User: Which surface of single-stranded DNA-binding protein does this antibody Fv cover?

Target: MASISLAGTVTGKQGEPPVTVKQFDSGDSISTFSVVDREYVYSKPGEDAPGQFYRVEVRGKAAQIAADRLQRGDKVAVHGQLVQREYNGKTYLDVKNARVTYLEPRREAAGGGDAF

Starting Fv: VH: EVQLVQSGAEVKKPGASVKVSCKASGYTLTEHNMHWVRQAPGQGLEWIGYIYALRNRATYRRKFQGRVTMTADTSTSTVYMELSSLRSEDTAVYYCARGIDGPLGLSGFAYWGQGTLVTVSS VL: DVQVTQSPSSLSASVGDRVTITCRSSQSLLDMEGNNDLSWYLHKPGKAPQLLIYEASNRASGVPDRFSGSGSGTDFTLTISSLQPEDFATYYCQQDYSVPYTFGQGTKVEIK

Co-folded model of the target and the binder:
Amino acid sequence: MASISLAGTVTGKQGEPPVTVKQFDSGDSISTFSVVDREYVYSKPGEDAPGQFYRVEVRGKAAQIAADRLQRGDKVAVHGQLVQREYNGKTYLDVKNARVTYLEPRREAAGGGDAF
Amino acid sequence: EVQLVQSGAEVKKPGASVKVSCKASGYTLTEHNMHWVRQAPGQGLEWIGYIYALRNRATYRRKFQGRVTMTADTSTSTVYMELSSLRSEDTAVYYCARGIDGPLGLSGFAYWGQGTLVTVSS
Amino acid sequence: DVQVTQSPSSLSASVGDRVTITCRSSQSLLDMEGNNDLSWYLHKPGKAPQLLIYEASNRASGVPDRFSGSGSGTDFTLTISSLQPEDFATYYCQQDYSVPYTFGQGTKVEIK
């Protein structure tokens, strides 16, 4: 079992919520979203670094918070279990049972919001 | 077995409103955005917008802003699209559609309702 | 907004022919995750559109092997390797890279 901590940027389709939520009959929830980390990948001059992508899964009440709060482009830190997955011949990295640290201020009315 | 079943054909006069329903089965409505696409006679496919059923919030293509309202009723697993101030050019077949679950999110519209013909004529 | 343009607008072909349809996007559809956000649909009058290809090259469930998609970035191709009688339809490409999602104008495939 591998553990990972990373900081990166929430990705997704422009104009859609970046978080998918599944709710179970038990009342539990799982939220999933993608994070890219571009700082540790070699790139050629004149090209953007390709980045390393992670699919992040968050459970329980934290899943609802992530679904309500995250937008494409938000900076986050993520800590969880690293698992490799294959789909359509491609290898993907999942961070399961993740904890999310929000690196952006909350989007609230002026003068009433907390800074992070 | 995902199925999307739409309400029946409608005939309306210019200036009226129409409300089309799309009942979803085989999945939980809040897990996927529901999109609406139309095709006018002799024309191609045109995306209208989507509803995020979990929060009952919609996003519309700019040309429909102010005339379209999408809502979701999770207790009946049904989404609605209402188009107001109808014009003759709104005559079209209207479809609800849901994206496929890919490993990184939604991709491609794999599931479609059977379509609802809305005819706007004087 | 991202626009996609198909070519040709229509074509005539015989059963057994190889058919190619192209789709060009006004900007790259290669997303940050390395997927090309381009889909292909088959549409017959009186029926709902049918997804053929998603992410430029993946066949949707139940789609025959004669359908294939290729391309990356801005230029994409749908190929029907051996046209069958049931393949007479209008074909659409569609970008799902960013809202608003947009369709090409369609390519009508007719039998000679």
């Amino acid at each position: 079992m591998a553990s990972i901590s990373l900081a990166g940027t929430v990705t997704g389709k422009q104009g859609e919520p970046p978080v998918t939520v599944k709710q179970f009959d038990s009342g539990d929830s799982i939220s999933t979203f993608s994070v890219v980390d571009r700082e540790y990948v070699y790139s050629k001059p004149g090209e953007d670094a390709p980045g390393q992508f992670y699919r992040v899964e968050v459970r329980g009440k934290a899943a609802q918070i992530a679904a309500d709060r995250l937008q494409r482009g938000d900076k986050v830190a993520v800590h969880g279990q690293l698992v490799q997955r294959e789909y359509n011949g491609k290898t993907y990295l999942d961070v399961k049972n993740a904890r999310v640290t929000y690196l952006e201020p909350r989007r609230e009315a002026a003068g009433g919001g907390d800074a992070f | 077995e995902v199925q999307l079943v739409q309400s029946g054909a409608e005939v309306k006069k210019p200036g009226a409103s129409v409300k089309v329903s799309c009942k979803a089965s085989g999945y939980t409505l809040t897990e996927h955005n529901m999109h609406w696409v139309r095709q006018a006679p002799g024309q191609g496919l045109e995306w209208i917008g989507y509803i995020y059923a979990l929060r009952n919030r919609a996003t519309y293509r700019r040309k429909f802003q102010g005339r379209v309202t999408m809502t979701a009723d999770t207790s009946t697993s049904t989404v609605y699209m209402e188009l107001s101030s109808l014009r003759s050019e709104d005559t079209a077949v209207y479809y609800c559609a849901r994206g496929i679950d890919g490993p990184l999110g939604l991709s491609g519209f794999a599931y479609w309702g059977q379509g609802t013909l809305v005819t706007v004529s004087s | 907004d991202v626009q996609v343009t198909q070519s040709p607008s229509s074509l005539s072909a015989s059963v057994g022919d190889r058919v190619t349809i192209t789709c060009r996007s006004s900007q790259s559809l290669l997303d940050m995750e390395g997927n090309n956000d381009l889909s292909w649909y088959l549409h017959k009058p009186g029926k709902a559109p049918q997804l053929l290809i998603y992410e430029a090259s993946n066949r949707a469930s139940g789609v025959p092997d004669r359908f294939s998609g290729s391309g990356s970035g801005t230029d994409f191709t749908l190929t029907i390797s051996s046209l069958q009688p049931e393949d007479f339809a209008t074909y659409y490409c569609q970008q799902d890279y960013s809202v608003p999602y947009t369709f090409g104008q369609g390519t009508k495939v007719e039998i000679k």

Reply: It covers the target loop from T11 to P17, strand residues including V21, K22, F53, Y87 and Y92, and helix residue D68. Numbering is sequential along each chain, and binder residues are marked VH or VL. Every structure here, like every gain, loss or tie, is computed rather than measured.

User: The best design so far is our reference. What does VH G102W do to binding?

Reply: Decline, as predicted. This CDR-H3 glycine only grazes target Y87, and the tryptophan variant has no reliable placement. The loop may need glycine's smallness or flexibility.

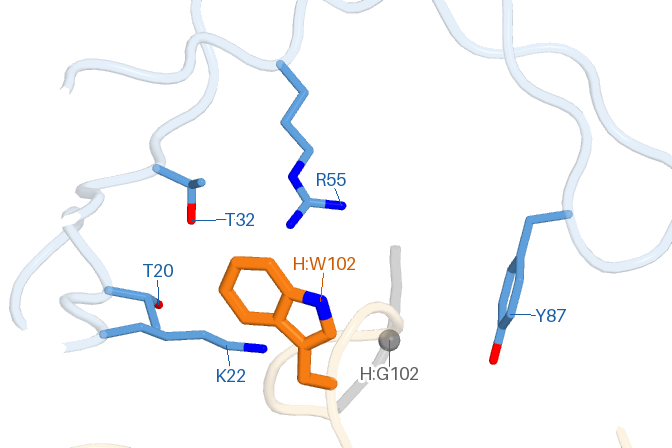
VH G102W is laid onto the earlier pose, with the old side chain gray, the new one orange, and target T20, K22, T32, R55 and Y87 blue. Throughout, dashed lines are the polar contacts of just the one model drawn; the text goes by what most predictions agree on, which may be fewer bonds.

User: True or false: VH Y52F with VL Y97Q would outperform the reference.

Reply: False, it is predicted to underperform. VH Y52 in CDR-H2 rests against target P17, while VL Y97 in CDR-L3 brushes target K13 and Q14. The variant's binding mode is uncertain, and either the lost hydroxyl or the lost ring could be responsible.

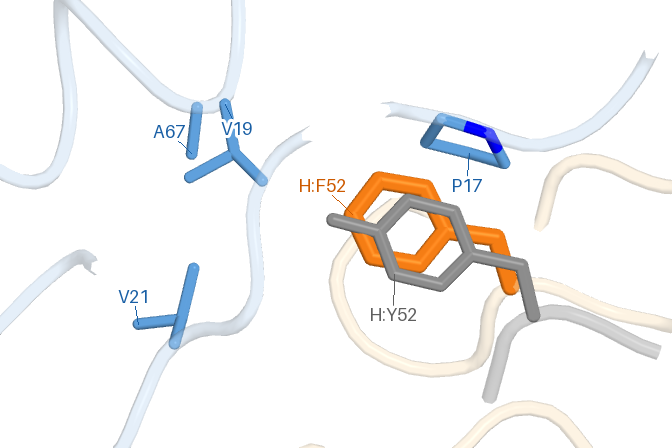
VH Y52F is shown with target P17, V19, V21 and A67.

User: Does VH E31D leave the target bound more firmly?

Reply: No, far less firmly in the prediction. The CDR-H1 glutamate lies against target K22, and with aspartate no dependable complex emerges. Since the charge is unchanged, the extra reach of glutamate probably matters.

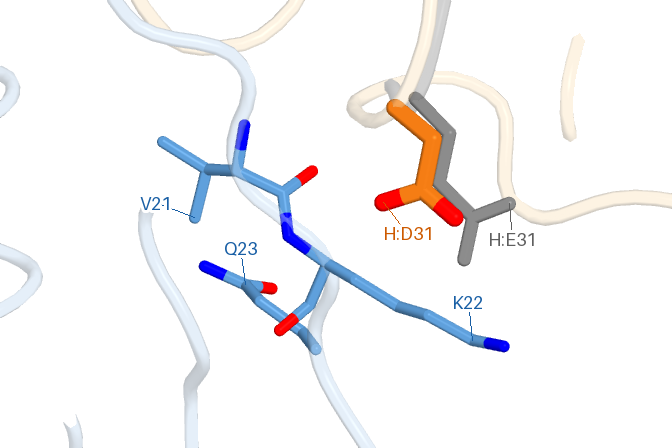
VH E31D appears beside target V21, K22 and Q23.

User: Evaluate VL M32H with VL S98N against the reference.

Reply: It probably underperforms by a wide margin. VL M32 in CDR-L1 contacts target T11, and VL S98 in CDR-L3 contacts target Q14. The variant cannot be placed with confidence. A rigid histidine may fit worse than flexible methionine, but this trial does not separate the replacements.

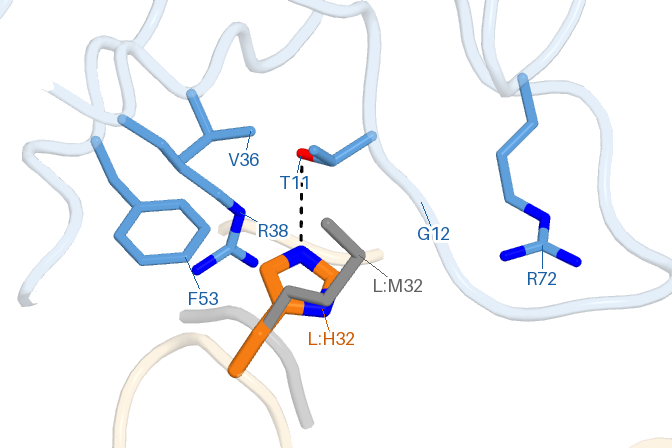
VL M32H is shown with target T11, R38, F53 and R72.

User: Does VH L104P with VL E33D bind more tightly or more loosely?

Reply: Much more loosely, by prediction. VH L104 in CDR-H3 leans on target Y92, while VL E33 in CDR-L1 hydrogen-bonds to target T11 and touches F53. The variant has no trustworthy pose. Proline could distort its loop, or aspartate could fall short of its partners.

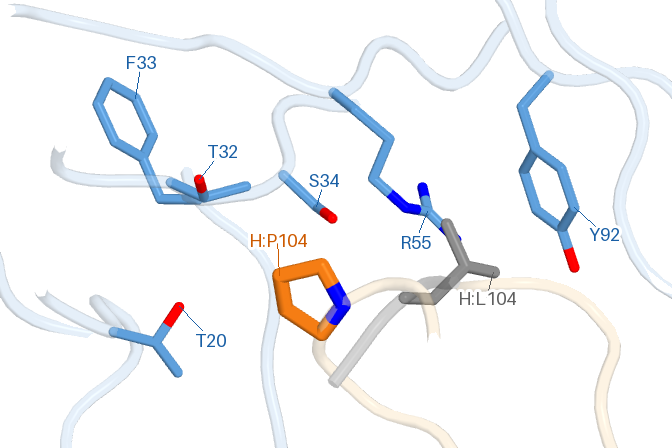
VH L104P appears with target S34, R55 and Y92.

User: Give a verdict on the binding consequence of VL Y54E with VL Y101K.

Reply: None, as computed. The framework replacement VL Y54E loses a hydrogen bond to target N88. In CDR-L3, lysine trades tyrosine's hydrogen bond and packing with target E16 for a salt bridge. VL D96 also loses its backbone hydrogen bond with target K13 and sits near the like-charged E16. These effects may cancel, and the starting design remains the reference.

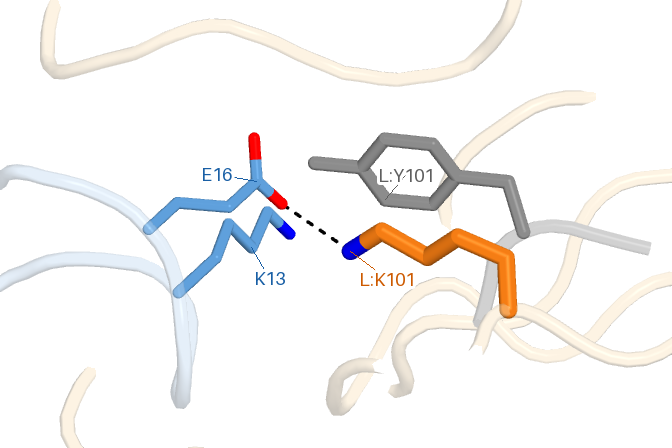
VL Y101K is shown with target K13 and E16.

User: True or false: VH E31D with VH P103Y would beat the reference.

Reply: False, it is expected to fall far behind. The reference sets VH E31 against target K22 and VH P103, in CDR-H3, against target Y87 and Y92. The variant finds no convincing placement. VH E31D alone already does much worse, so the tyrosine's own effect is unknown.

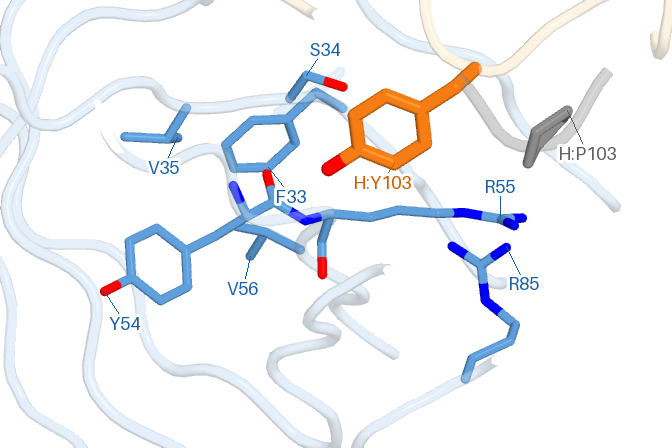
VH P103Y is laid onto the earlier pose near target S34, Y54, R55 and R85.

User: Is the target held more firmly with VH L106P?

Reply: Yes, more firmly in the prediction, and this becomes the reference. This CDR-H3 position gives up its backbone hydrogen bond with target K13 and now only skims it, but the VH P103 backbone gains one with target R85. Proline may stiffen the loop in a useful shape.

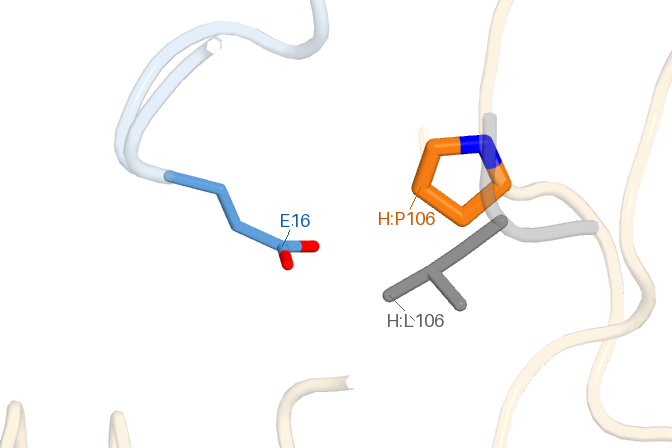
VH L106P appears with target E16.

User: Evaluate VH L54V against this new reference.

Reply: It probably outperforms it, and is carried forward. Both side chains at this CDR-H2 position contact target V21. With valine, VH T30 also packs against V21 and hydrogen-bonds to its backbone, perhaps because the shorter residue allows a closer approach. That apparently outweighs losing hydrogen bonds from VH R55 to target Q64 and VL E33 to target T11, plus VL M32's contact with target R72.

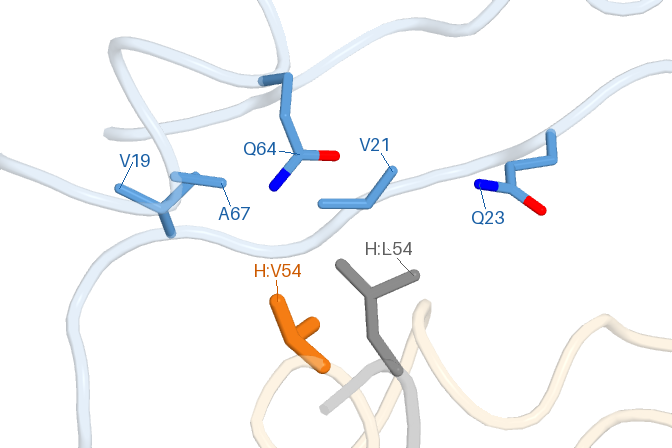
VH L54V is shown with target V19, V21, Q64 and A67.

User: Does VH L104F bind more tightly or more loosely?

Reply: More loosely, as modelled. Phenylalanine keeps leucine's backbone hydrogen bond with target S34 and its packing against target F53 and Y92, and adds packing against target S34 and Y54. These contacts do not explain the decline.

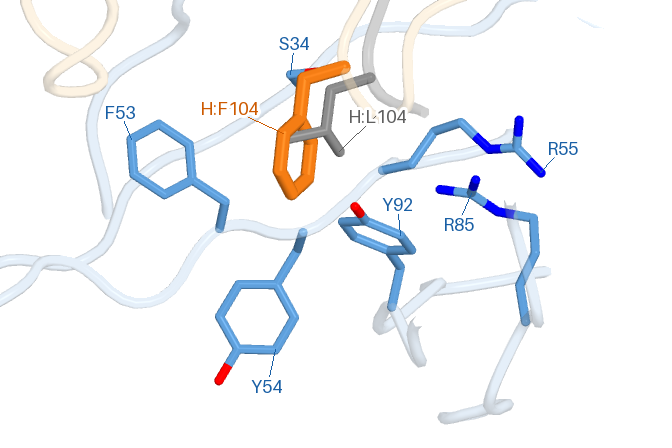
VH L104F appears among target S34, F53, Y54 and Y92.

User: Describe the effect of VH N33Y.

Reply: Decline, and a large predicted one. This CDR-H1 asparagine hydrogen-bonds to target E16, whereas the tyrosine variant has no well-defined pose. The ring is plausibly too bulky for this polar site.

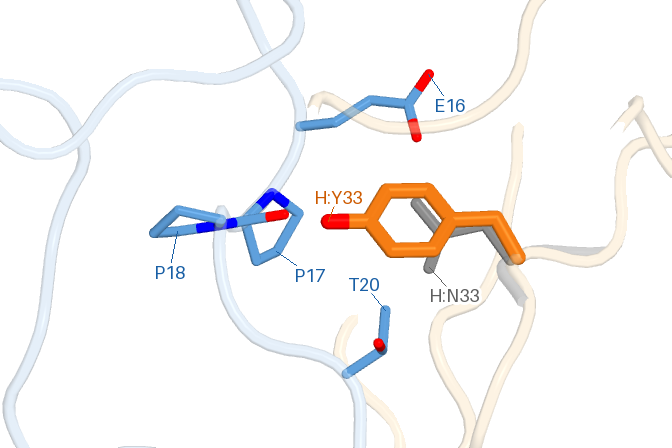
VH N33Y is laid onto the earlier pose beside target E16, P17, P18 and T20.

User: True or false: VH G105Y with VL E33P would outperform the reference.

Reply: True, it is predicted to, and both replacements join the reference. In CDR-H3, glycine has no lasting target contact, while tyrosine hydrogen-bonds to target T11 and lies along T11, G12 and K13. VL P33 keeps the contact with target F53, now joined by VL M32, and VH P106 gains packing and a backbone hydrogen bond with target K13. Tyrosine may fill unused space while proline steadies CDR-L1, but neither can be credited alone.

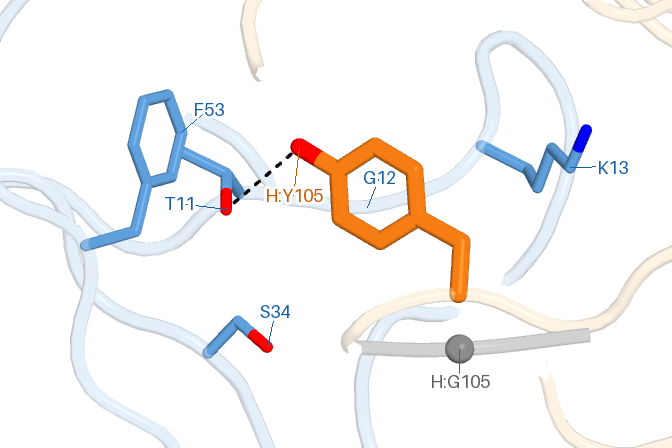
VH G105Y is shown with target T11, G12, K13 and F53.

User: Does VH T59S leave the target bound more firmly?

Reply: No, about as firmly by prediction, so the reference stands. Neither residue at this CDR-H2 position keeps in contact with the target, so the lost methyl group probably matters little.

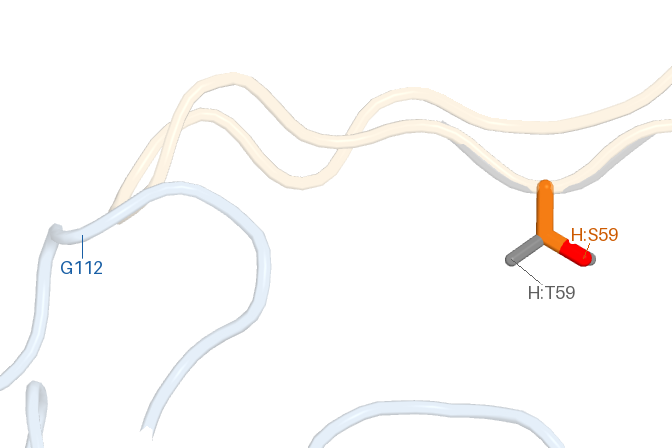
VH T59S appears with target G112.

User: Evaluate how VL S98Q affects the binder.

Reply: It probably matches the reference, and is not kept. Serine and glutamine both rest against target Q14, and the longer side chain finds no new partner.

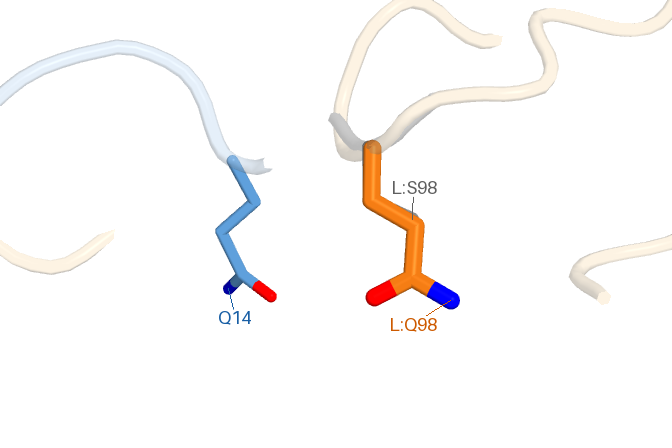
VL S98Q is shown beside target Q14.

User: Is binding tighter or looser with VH H35Y?

Reply: Neither, it is expected to bind about as well, leaving the reference unchanged. The CDR-H1 histidine hardly reaches target E16, whereas tyrosine packs against it and forms a hydrogen bond. VL D96 gains packing with target K13, while VL S98 loses it with target Q14. Target E16 already has partners, so another may add little.

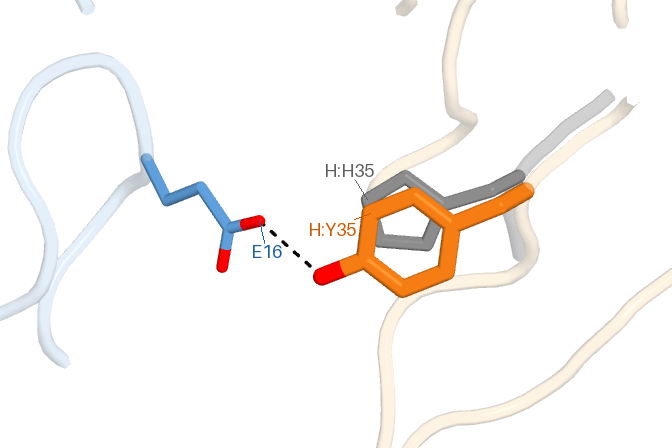
VH H35Y appears beside target E16.

User: What is the binding consequence of VL Y101N?

Reply: None, in the prediction, so tyrosine stays. Asparagine loses the hydrogen bond and packing with target E16. Packing also disappears between VH P106 and target K13, and between VL S98 and target Q14. The contacts leave the tie unexplained, though it suggests this tyrosine is dispensable.

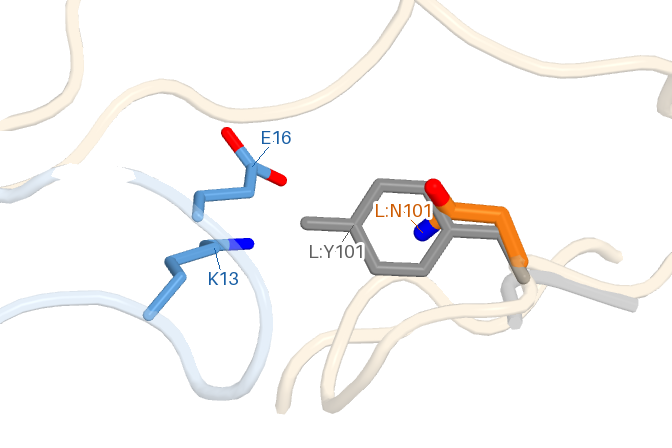
VL Y101N is shown with target K13 and E16.

User: Which design is best overall?

Reply: The one carrying VH L54V, VH G105Y, VH L106P and VL E33P. It is predicted to be far better than the start, with a confidently modelled interface.

Final Fv: VH: EVQLVQSGAEVKKPGASVKVSCKASGYTLTEHNMHWVRQAPGQGLEWIGYIYAVRNRATYRRKFQGRVTMTADTSTSTVYMELSSLRSEDTAVYYCARGIDGPLYPSGFAYWGQGTLVTVSS VL: DVQVTQSPSSLSASVGDRVTITCRSSQSLLDMPGNNDLSWYLHKPGKAPQLLIYEASNRASGVPDRFSGSGSGTDFTLTISSLQPEDFATYYCQQDYSVPYTFGQGTKVEIK

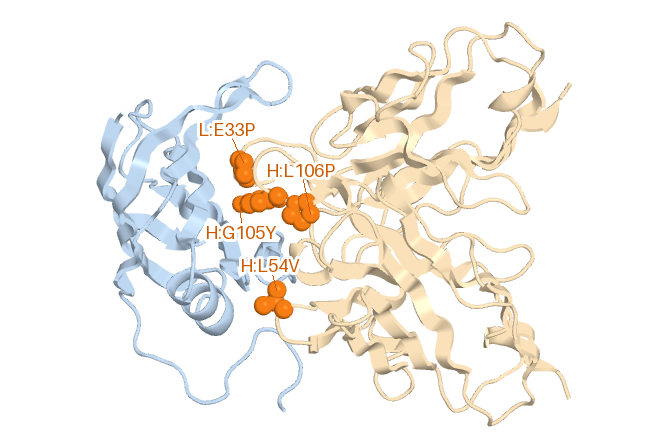
The whole final complex shows the target pale blue, the binder pale orange, and side chains that differ from the start as orange spheres.

User: What does this target want from a binder?

Reply: The predictions favor a CDR-H3 with proline, leucine, tyrosine and proline at VH 103 to 106, spanning target F53, Y87 and Y92 and the T11 to K13 loop. The tyrosine is supported only together with VL P33, which sits with VL M32 against target F53. Near target V21 and K22, they favor compact valine at VH 54, hydrogen bonding from VH T30, and glutamate at VH 31. The charged loop gets polar partners: VL D37 and VL D96, both unvaried, pair with target K13, and the small VH N33 meets target E16.

They disfavor bulky aromatics at VH 33, 102 and 104, and aspartate at VH 31. Also best avoided are the pairs VH Y52F with VL Y97Q, VL M32H with VL S98N, and VH L104P with VL E33D. VH H35Y, VH T59S, VL S98Q and VL Y101N are tolerated without benefit. Extra contacts alone do not ensure better predicted binding, and side-chain size and loop shape appear to matter as well.